# Mutating a nanobody against a MoaD family protein

A histidine on a helix was the most distinctive residue of this site on the MoaD family protein from Coprothermobacter proteolyticus, a surface otherwise made largely of strands and loops. None of these nanobodies was made or assayed, so all structures and binding effects are predictions.

Target sequence: MKLEVEFFATLRLKLPKPTYEVDMPEGSTVKDLMRELDRITGQPVSEELFRGDEVIPGTVLLLNGKNILHLNGIHTPLEPGKVAVFPPVAGG

Starting nanobody: QVQLQESGGGLVQAGGSLRLSCVASGRISSSNLWVWFRQAPGKERKFVAAILYGDTLYAESVKGRFTISRDNAKNTVHLQMNSLKPEDTAVYYCHSDDTFTIPEYWGKGTQVTVSS

Here is the predicted structure of the unmutated complex.
Amino acid sequence: MKLEVEFFATLRLKLPKPTYEVDMPEGSTVKDLMRELDRITGQPVSEELFRGDEVIPGTVLLLNGKNILHLNGIHTPLEPGKVAVFPPVAGG
Amino acid sequence: QVQLQESGGGLVQAGGSLRLSCVASGRISSSNLWVWFRQAPGKERKFVAAILYGDTLYAESVKGRFTISRDNAKNTVHLQMNSLKPEDTAVYYCHSDDTFTIPEYWGKGTQVTVSS
């Protein structure tokens, strides 16, 4: 399945591209996507967003406009479409 | 309690423009994600555009034609739709989501019909 992943805020500054096209197997979850994004970017993107399997407070990850906090978090099944990734605002 | 009310739908010729509005009642001030979805007859509800703080995101099919914006003073989100095509015909739904705690909310939808 095809996903377009767009990174915002500090991730947009750290990564070589703001947007990535990613092809994921059917049945993949957000967790699987995080592993693939770490691989293709060469950066620990997942560690900016999650602590273990829990969303770091302030992280916003949208799957086709829906915040995964209201779905199944990191275990949310992927769908074809757009993923928007907003890391938490550094507060201290 | 948050209630959402969409307005601005209607019938328009292809190539025309419409401006949708979504007004929230209650207290949603600064942390909300606002999303427009649309649902064509017999289809699943699909993402159109989102705004979180000052950042915007668009479905590829509307990029460059639609603009999402928000007026926090009036608790209102707008969707400016330009260069409309018959395939934009759908019921457009406003969606608001507190990124921390408050449950998601949906409007009742507003019909947009684009004739050829």

Numbering runs sequentially along each chain and follows no antibody scheme. In the starting model, the nanobody's CDRs met target residues F8, G58, V60, L62, H70, K82 and F86, while its framework residues F37 and F47 covered the target's N64 to K66 loop. Each mutant was built from and compared with the working design, the best one up to that point.

## L33Q

Binder L33, in CDR1, rested against target L62. With glutamine there, computed binding went down sharply, and the mutant could not be placed reliably on the target. A polar amide was probably a poor partner for the greasy side chain of L62.

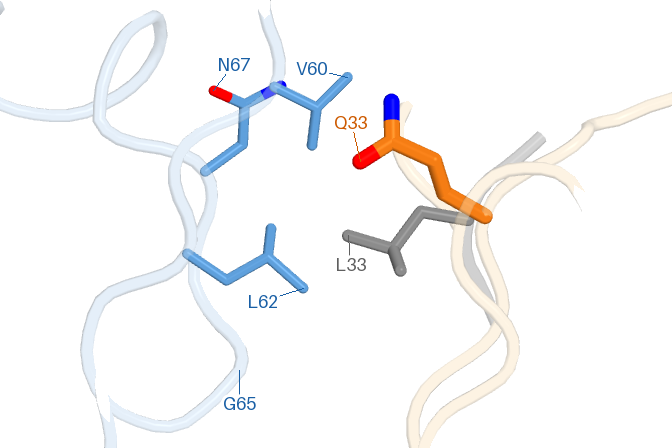
L33Q overlaid on the earlier pose, with the old side chain in gray, the new one in orange and target V60, L62, G65 and N67 in blue. Only one of the repeated predictions is pictured each time, with dashes for its possible hydrogen bonds; the text counts only contacts that most of the models share.

## D97Y

In CDR3, binder D97 lay against target H70 and hydrogen-bonded to it. Tyrosine sent computed binding down. No convincing complex emerged, perhaps because a bulky ring could not replace a compact hydrogen-bond acceptor beside the histidine.

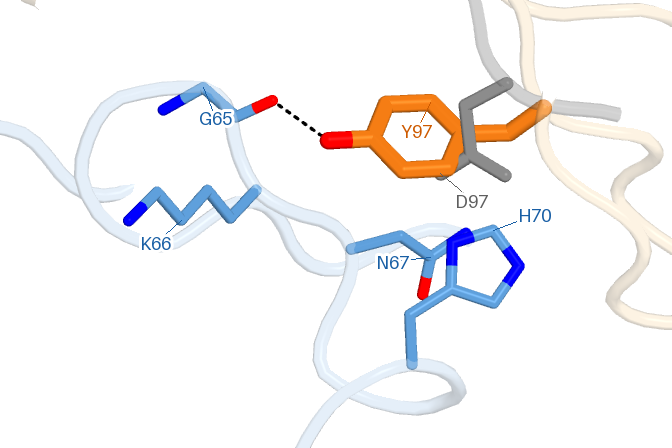
D97Y with target G65, K66, N67 and H70.

## L57G + F100Y

Binder L57 in CDR2 touched target K82, and F100 in CDR3 sat on target G58. Computed binding dropped for the pair, and the pose was uncertain. Glycine may have loosened CDR2, or the added hydroxyl may have fitted badly, but neither mutation was tried alone.

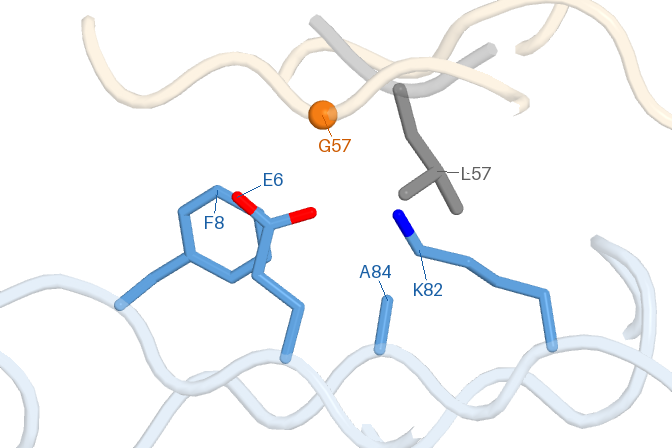
The L57G mutation near target E6, F8, K82 and A84.

## L57F

This mutant swapped the same binder leucine, next to target K82, for an aromatic residue. Computed binding went down. There was no dependable pose to inspect, although a rigid ring may simply have needed more room than the target's strand left.

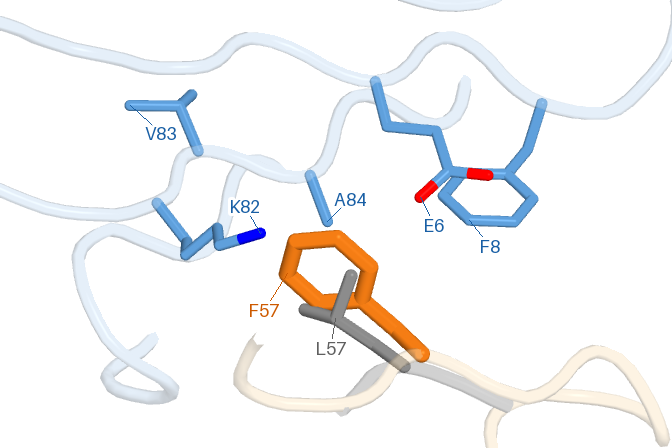
L57F among target E6, F8, K82, V83 and A84.

## V35A

Binder V35, in CDR1, only grazed target G65. Trimming it to alanine left computed binding about level, so valine stayed. A35 made no lasting contact, and a new salt bridge from binder E60 to target K82 brought no net gain. The position seemed to contribute little.

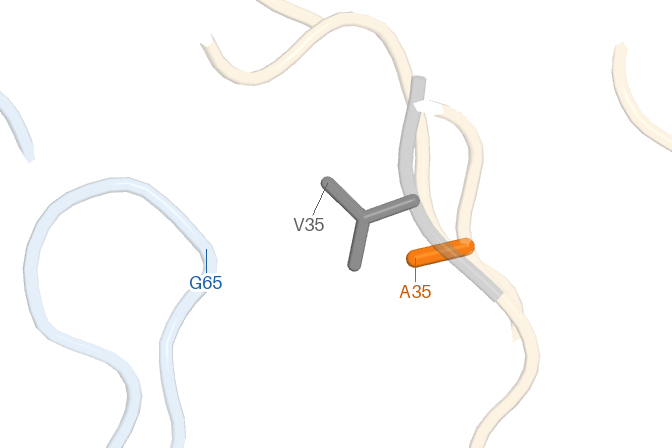
V35A beside target G65.

## Y58F + D97Y

Binder Y58 in CDR2 brushed target K82, while D97 had its hydrogen bond to target H70. Changing both lowered computed binding and left the binding mode unresolved. D97Y had done much the same alone, making it the likelier cause, and Y58F did not rescue it.

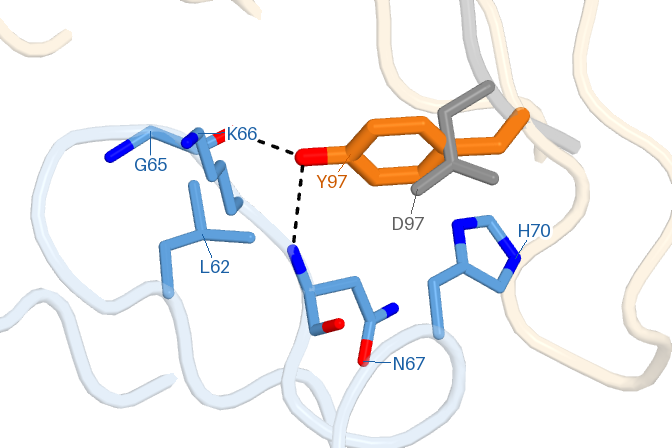
The D97Y mutation with target L62, G65, K66, N67 and H70.

## L33R + Y58D

Here charges replaced binder L33, the partner of target L62, and Y58, at the edge of target K82. Computed binding fell steeply, with no trustworthy placement of the nanobody. Given L33Q, the likely culprit was arginine against a hydrophobic surface, although the aspartate could have contributed.

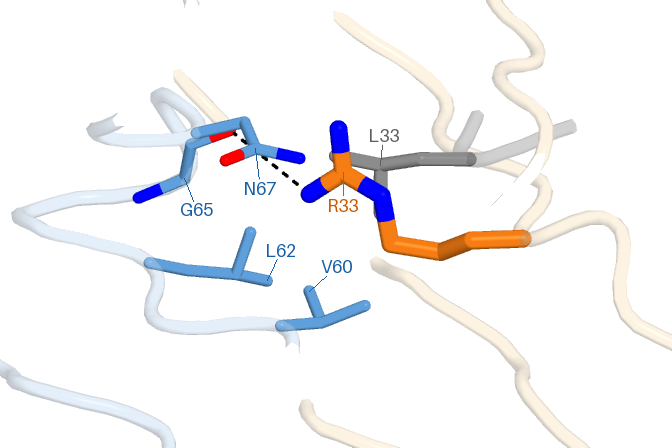
The L33R mutation facing target V60, L62, G65 and N67.

## Y58L

Binder Y58, with its glancing contact to target K82, was next changed alone. Computed binding hardly moved, and the mutation was not kept. Leucine skimmed K82 just as tyrosine had, suggesting that the ring and hydroxyl were dispensable.

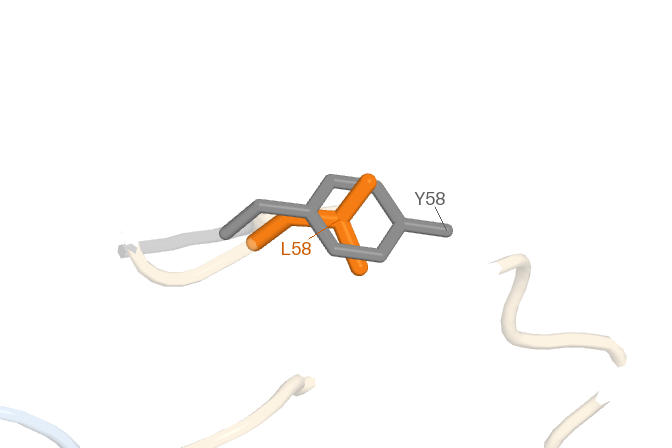
Y58L, with no target residue near enough to be drawn.

## L57A

Alanine took the place of binder L57, which had leaned on target K82. Computed binding went up, and this mutant became the working design. A57 nestled against target F8 instead. A methyl group plausibly fitted where leucine and phenylalanine were too large, while offering contact and backbone restraint that glycine could not.

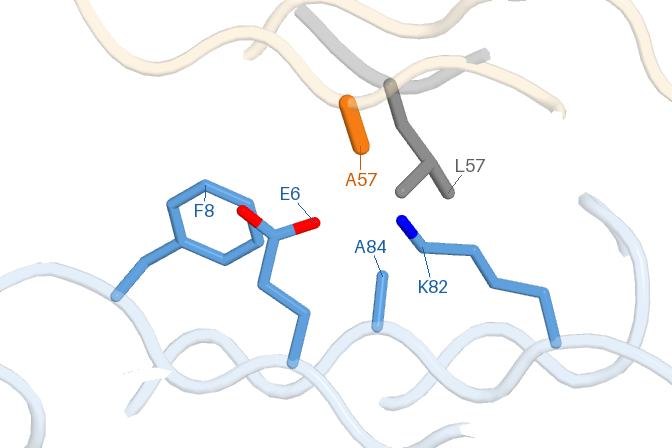
L57A with target E6, F8, K82 and A84.

## I102S

Binder I102, in CDR3, hydrogen-bonded to target H70 through its backbone. Serine made no real difference to computed binding and was not carried forward. The bond survived, presumably because it did not depend on the side chain.

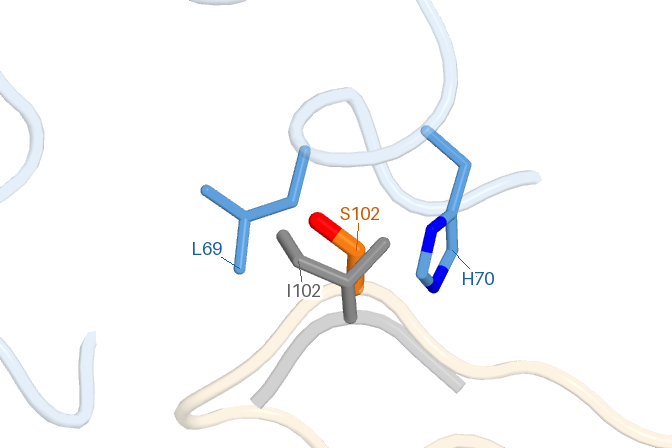
I102S next to target L69 and H70.

## D97E

In the working design, binder D97 pressed against target H70 and hydrogen-bonded to both N67 and H70. Lengthening it to glutamate raised computed binding, so D97E joined L57A. E97 kept both hydrogen-bond partners and now lay along N67, though the backbone bond from binder I102 to H70 was lost. The extra methylene may have let the carboxylate meet its partners at a better angle.

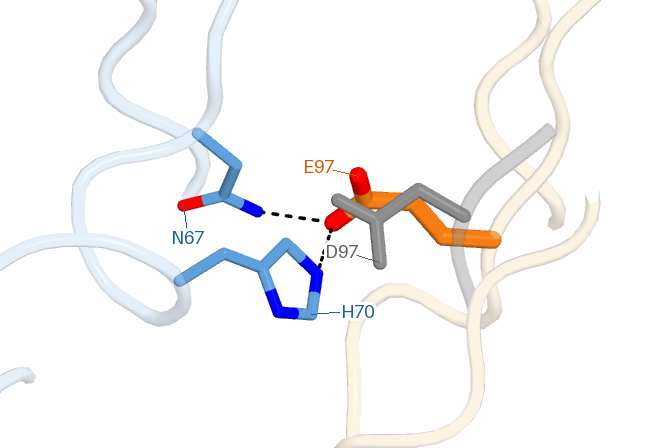
D97E alongside target N67 and H70.

## L33F + L52M

Binder L33 contacted target L62, and L52 in CDR2 covered target V60 and F86. Together these mutations brought computed binding down. Yet F33 reached V60 as well as L62, M52 kept the old partners, and binder K63 gained a salt bridge to target E4. Binder E97 shifted its packing from N67 to H70. These contacts did not explain the loss or single out either mutation.

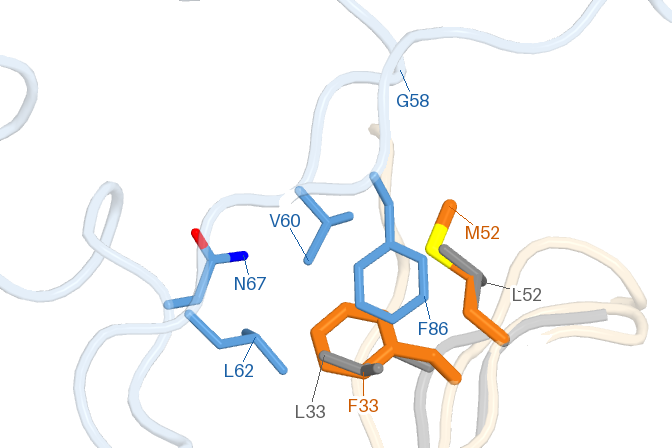
L33F + L52M with target G58, V60, L62, N67 and F86.

## E97F

Binder E97 had been lying along target N67 and hydrogen-bonding to it and to H70. Computed binding plunged with phenylalanine, and no reliable pose was found. As with tyrosine earlier, a large ring seemed ill suited to this polar spot, and this one offered no comparable hydrogen bonding.

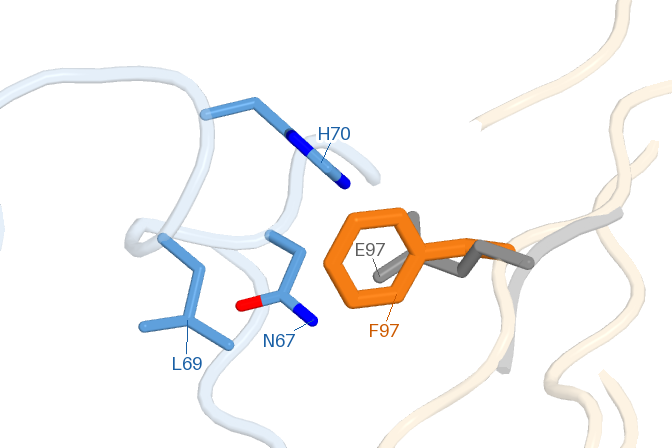
E97F overlaid on the earlier pose, near target N67, L69 and H70.

## E97Q + F100S

This mutant neutralized binder E97, the partner of target N67 and H70, and shrank F100, which covered target P57 and G58. The result was a large fall in computed binding. Q97 still touched N67 and H70 but hydrogen-bonded only to N67, while binder E104 picked up a bond to H70. S100 had no consistent contact. Losing the charge, the ring's cover over the target loop, or both could have been responsible.

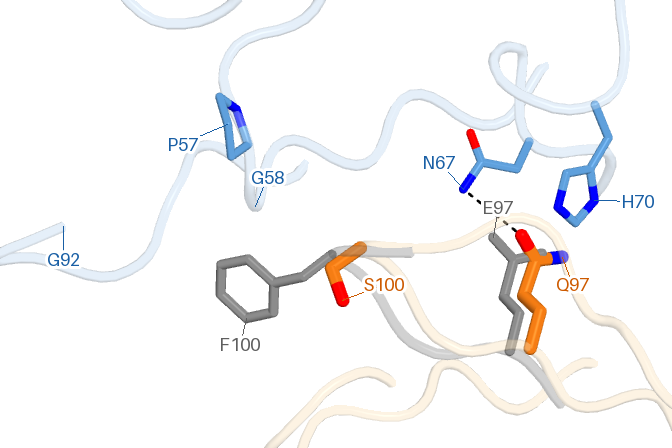
E97Q + F100S with target P57, G58, N67, H70 and G92.

## Y53L

Binder Y53, in CDR2, rested on target V89. Computed binding was essentially unchanged with leucine, so tyrosine remained. L53 scarcely reached V89, which suggested that this contact was worth little.

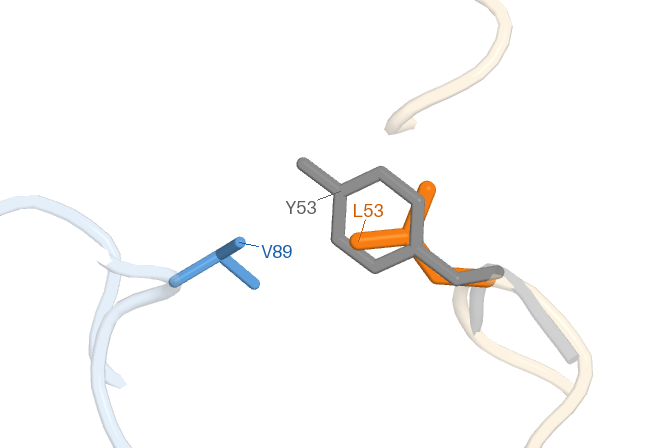
Y53L beside target V89.

## I102L + P103V

Binder I102 by now only brushed target H70, and its CDR3 neighbor P103 had no persistent contact. Computed binding went up strongly, and both mutations entered the working design. L102 settled against target L69, while V103 still had no regular partner. Pairing two leucines could have buried more hydrophobic surface, and removing proline could have freed the loop to allow it, but their shares were not separated.

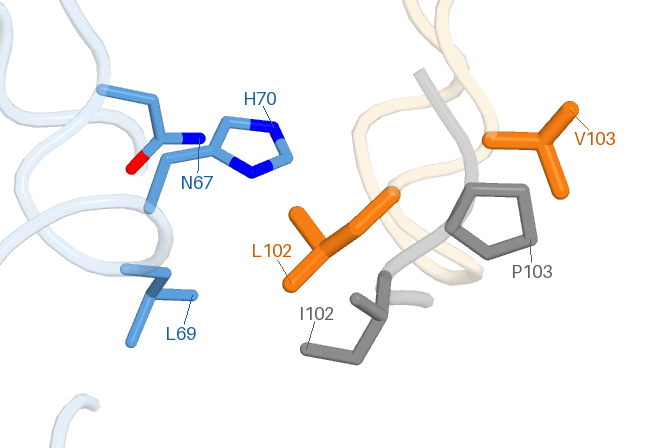
I102L + P103V near target N67, L69 and H70.

## Y53L on the updated working design

Binder Y53, still against target V89, was again changed to leucine. Computed binding held steady, and the mutation was left out. The contact with V89 faded as before, again suggesting a peripheral role.

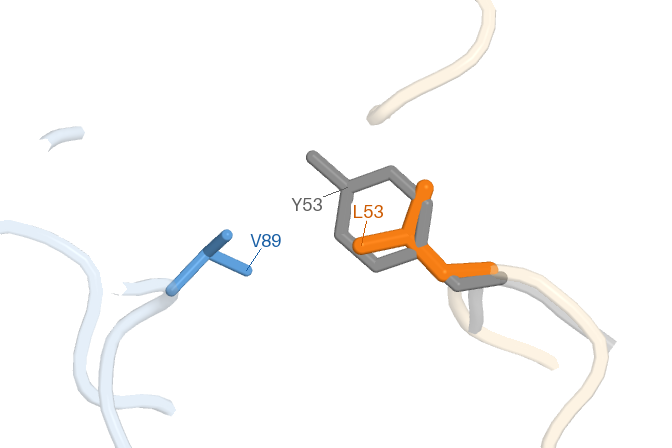
Y53L and target V89 in the updated background.

## What the predictions favored

The best design was L57A + D97E + I102L + P103V, with computed binding far above the start and a confidently modelled interface.

Final sequence: QVQLQESGGGLVQAGGSLRLSCVASGRISSSNLWVWFRQAPGKERKFVAAILYGDTAYAESVKGRFTISRDNAKNTVHLQMNSLKPEDTAVYYCHSEDTFTLVEYWGKGTQVTVSS

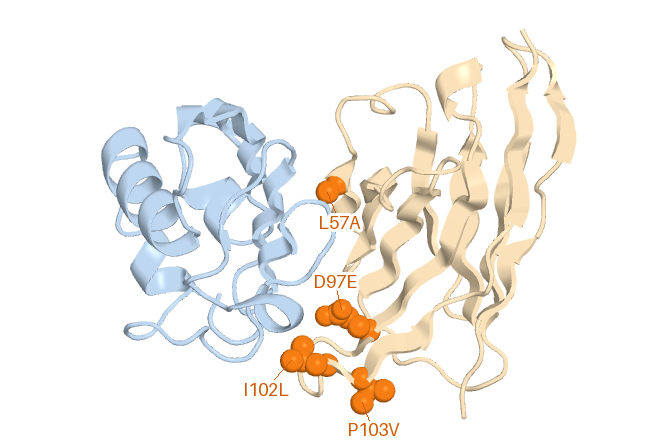
The whole final complex, with the target in pale blue, the binder in pale orange and the side chains that differ from the start as orange spheres.

Over the target's hydrophobic face, the predictions favored modestly sized nonpolar side chains: binder L33 on target L62, L52 on V60 and F86, and a small A57 on F8. Binder F37, F47, D55 and T99 also sat in the interface but were never varied. Around the helix, the preference was for glutamate at binder position 97, hydrogen-bonding to target N67 and H70, and for the L102 and V103 pair, with the leucine on target L69. Binder F100 stayed over target G58, though it was only ever replaced alongside another mutation.

Predicted binding suffered with a polar residue at binder position 33 or an aromatic ring at 57 or 97, and with the pairs L33R + Y58D, L33F + L52M, L57G + F100Y and E97Q + F100S. The single mutations at binder positions 35, 53 and 58 were tolerated but offered no computed gain.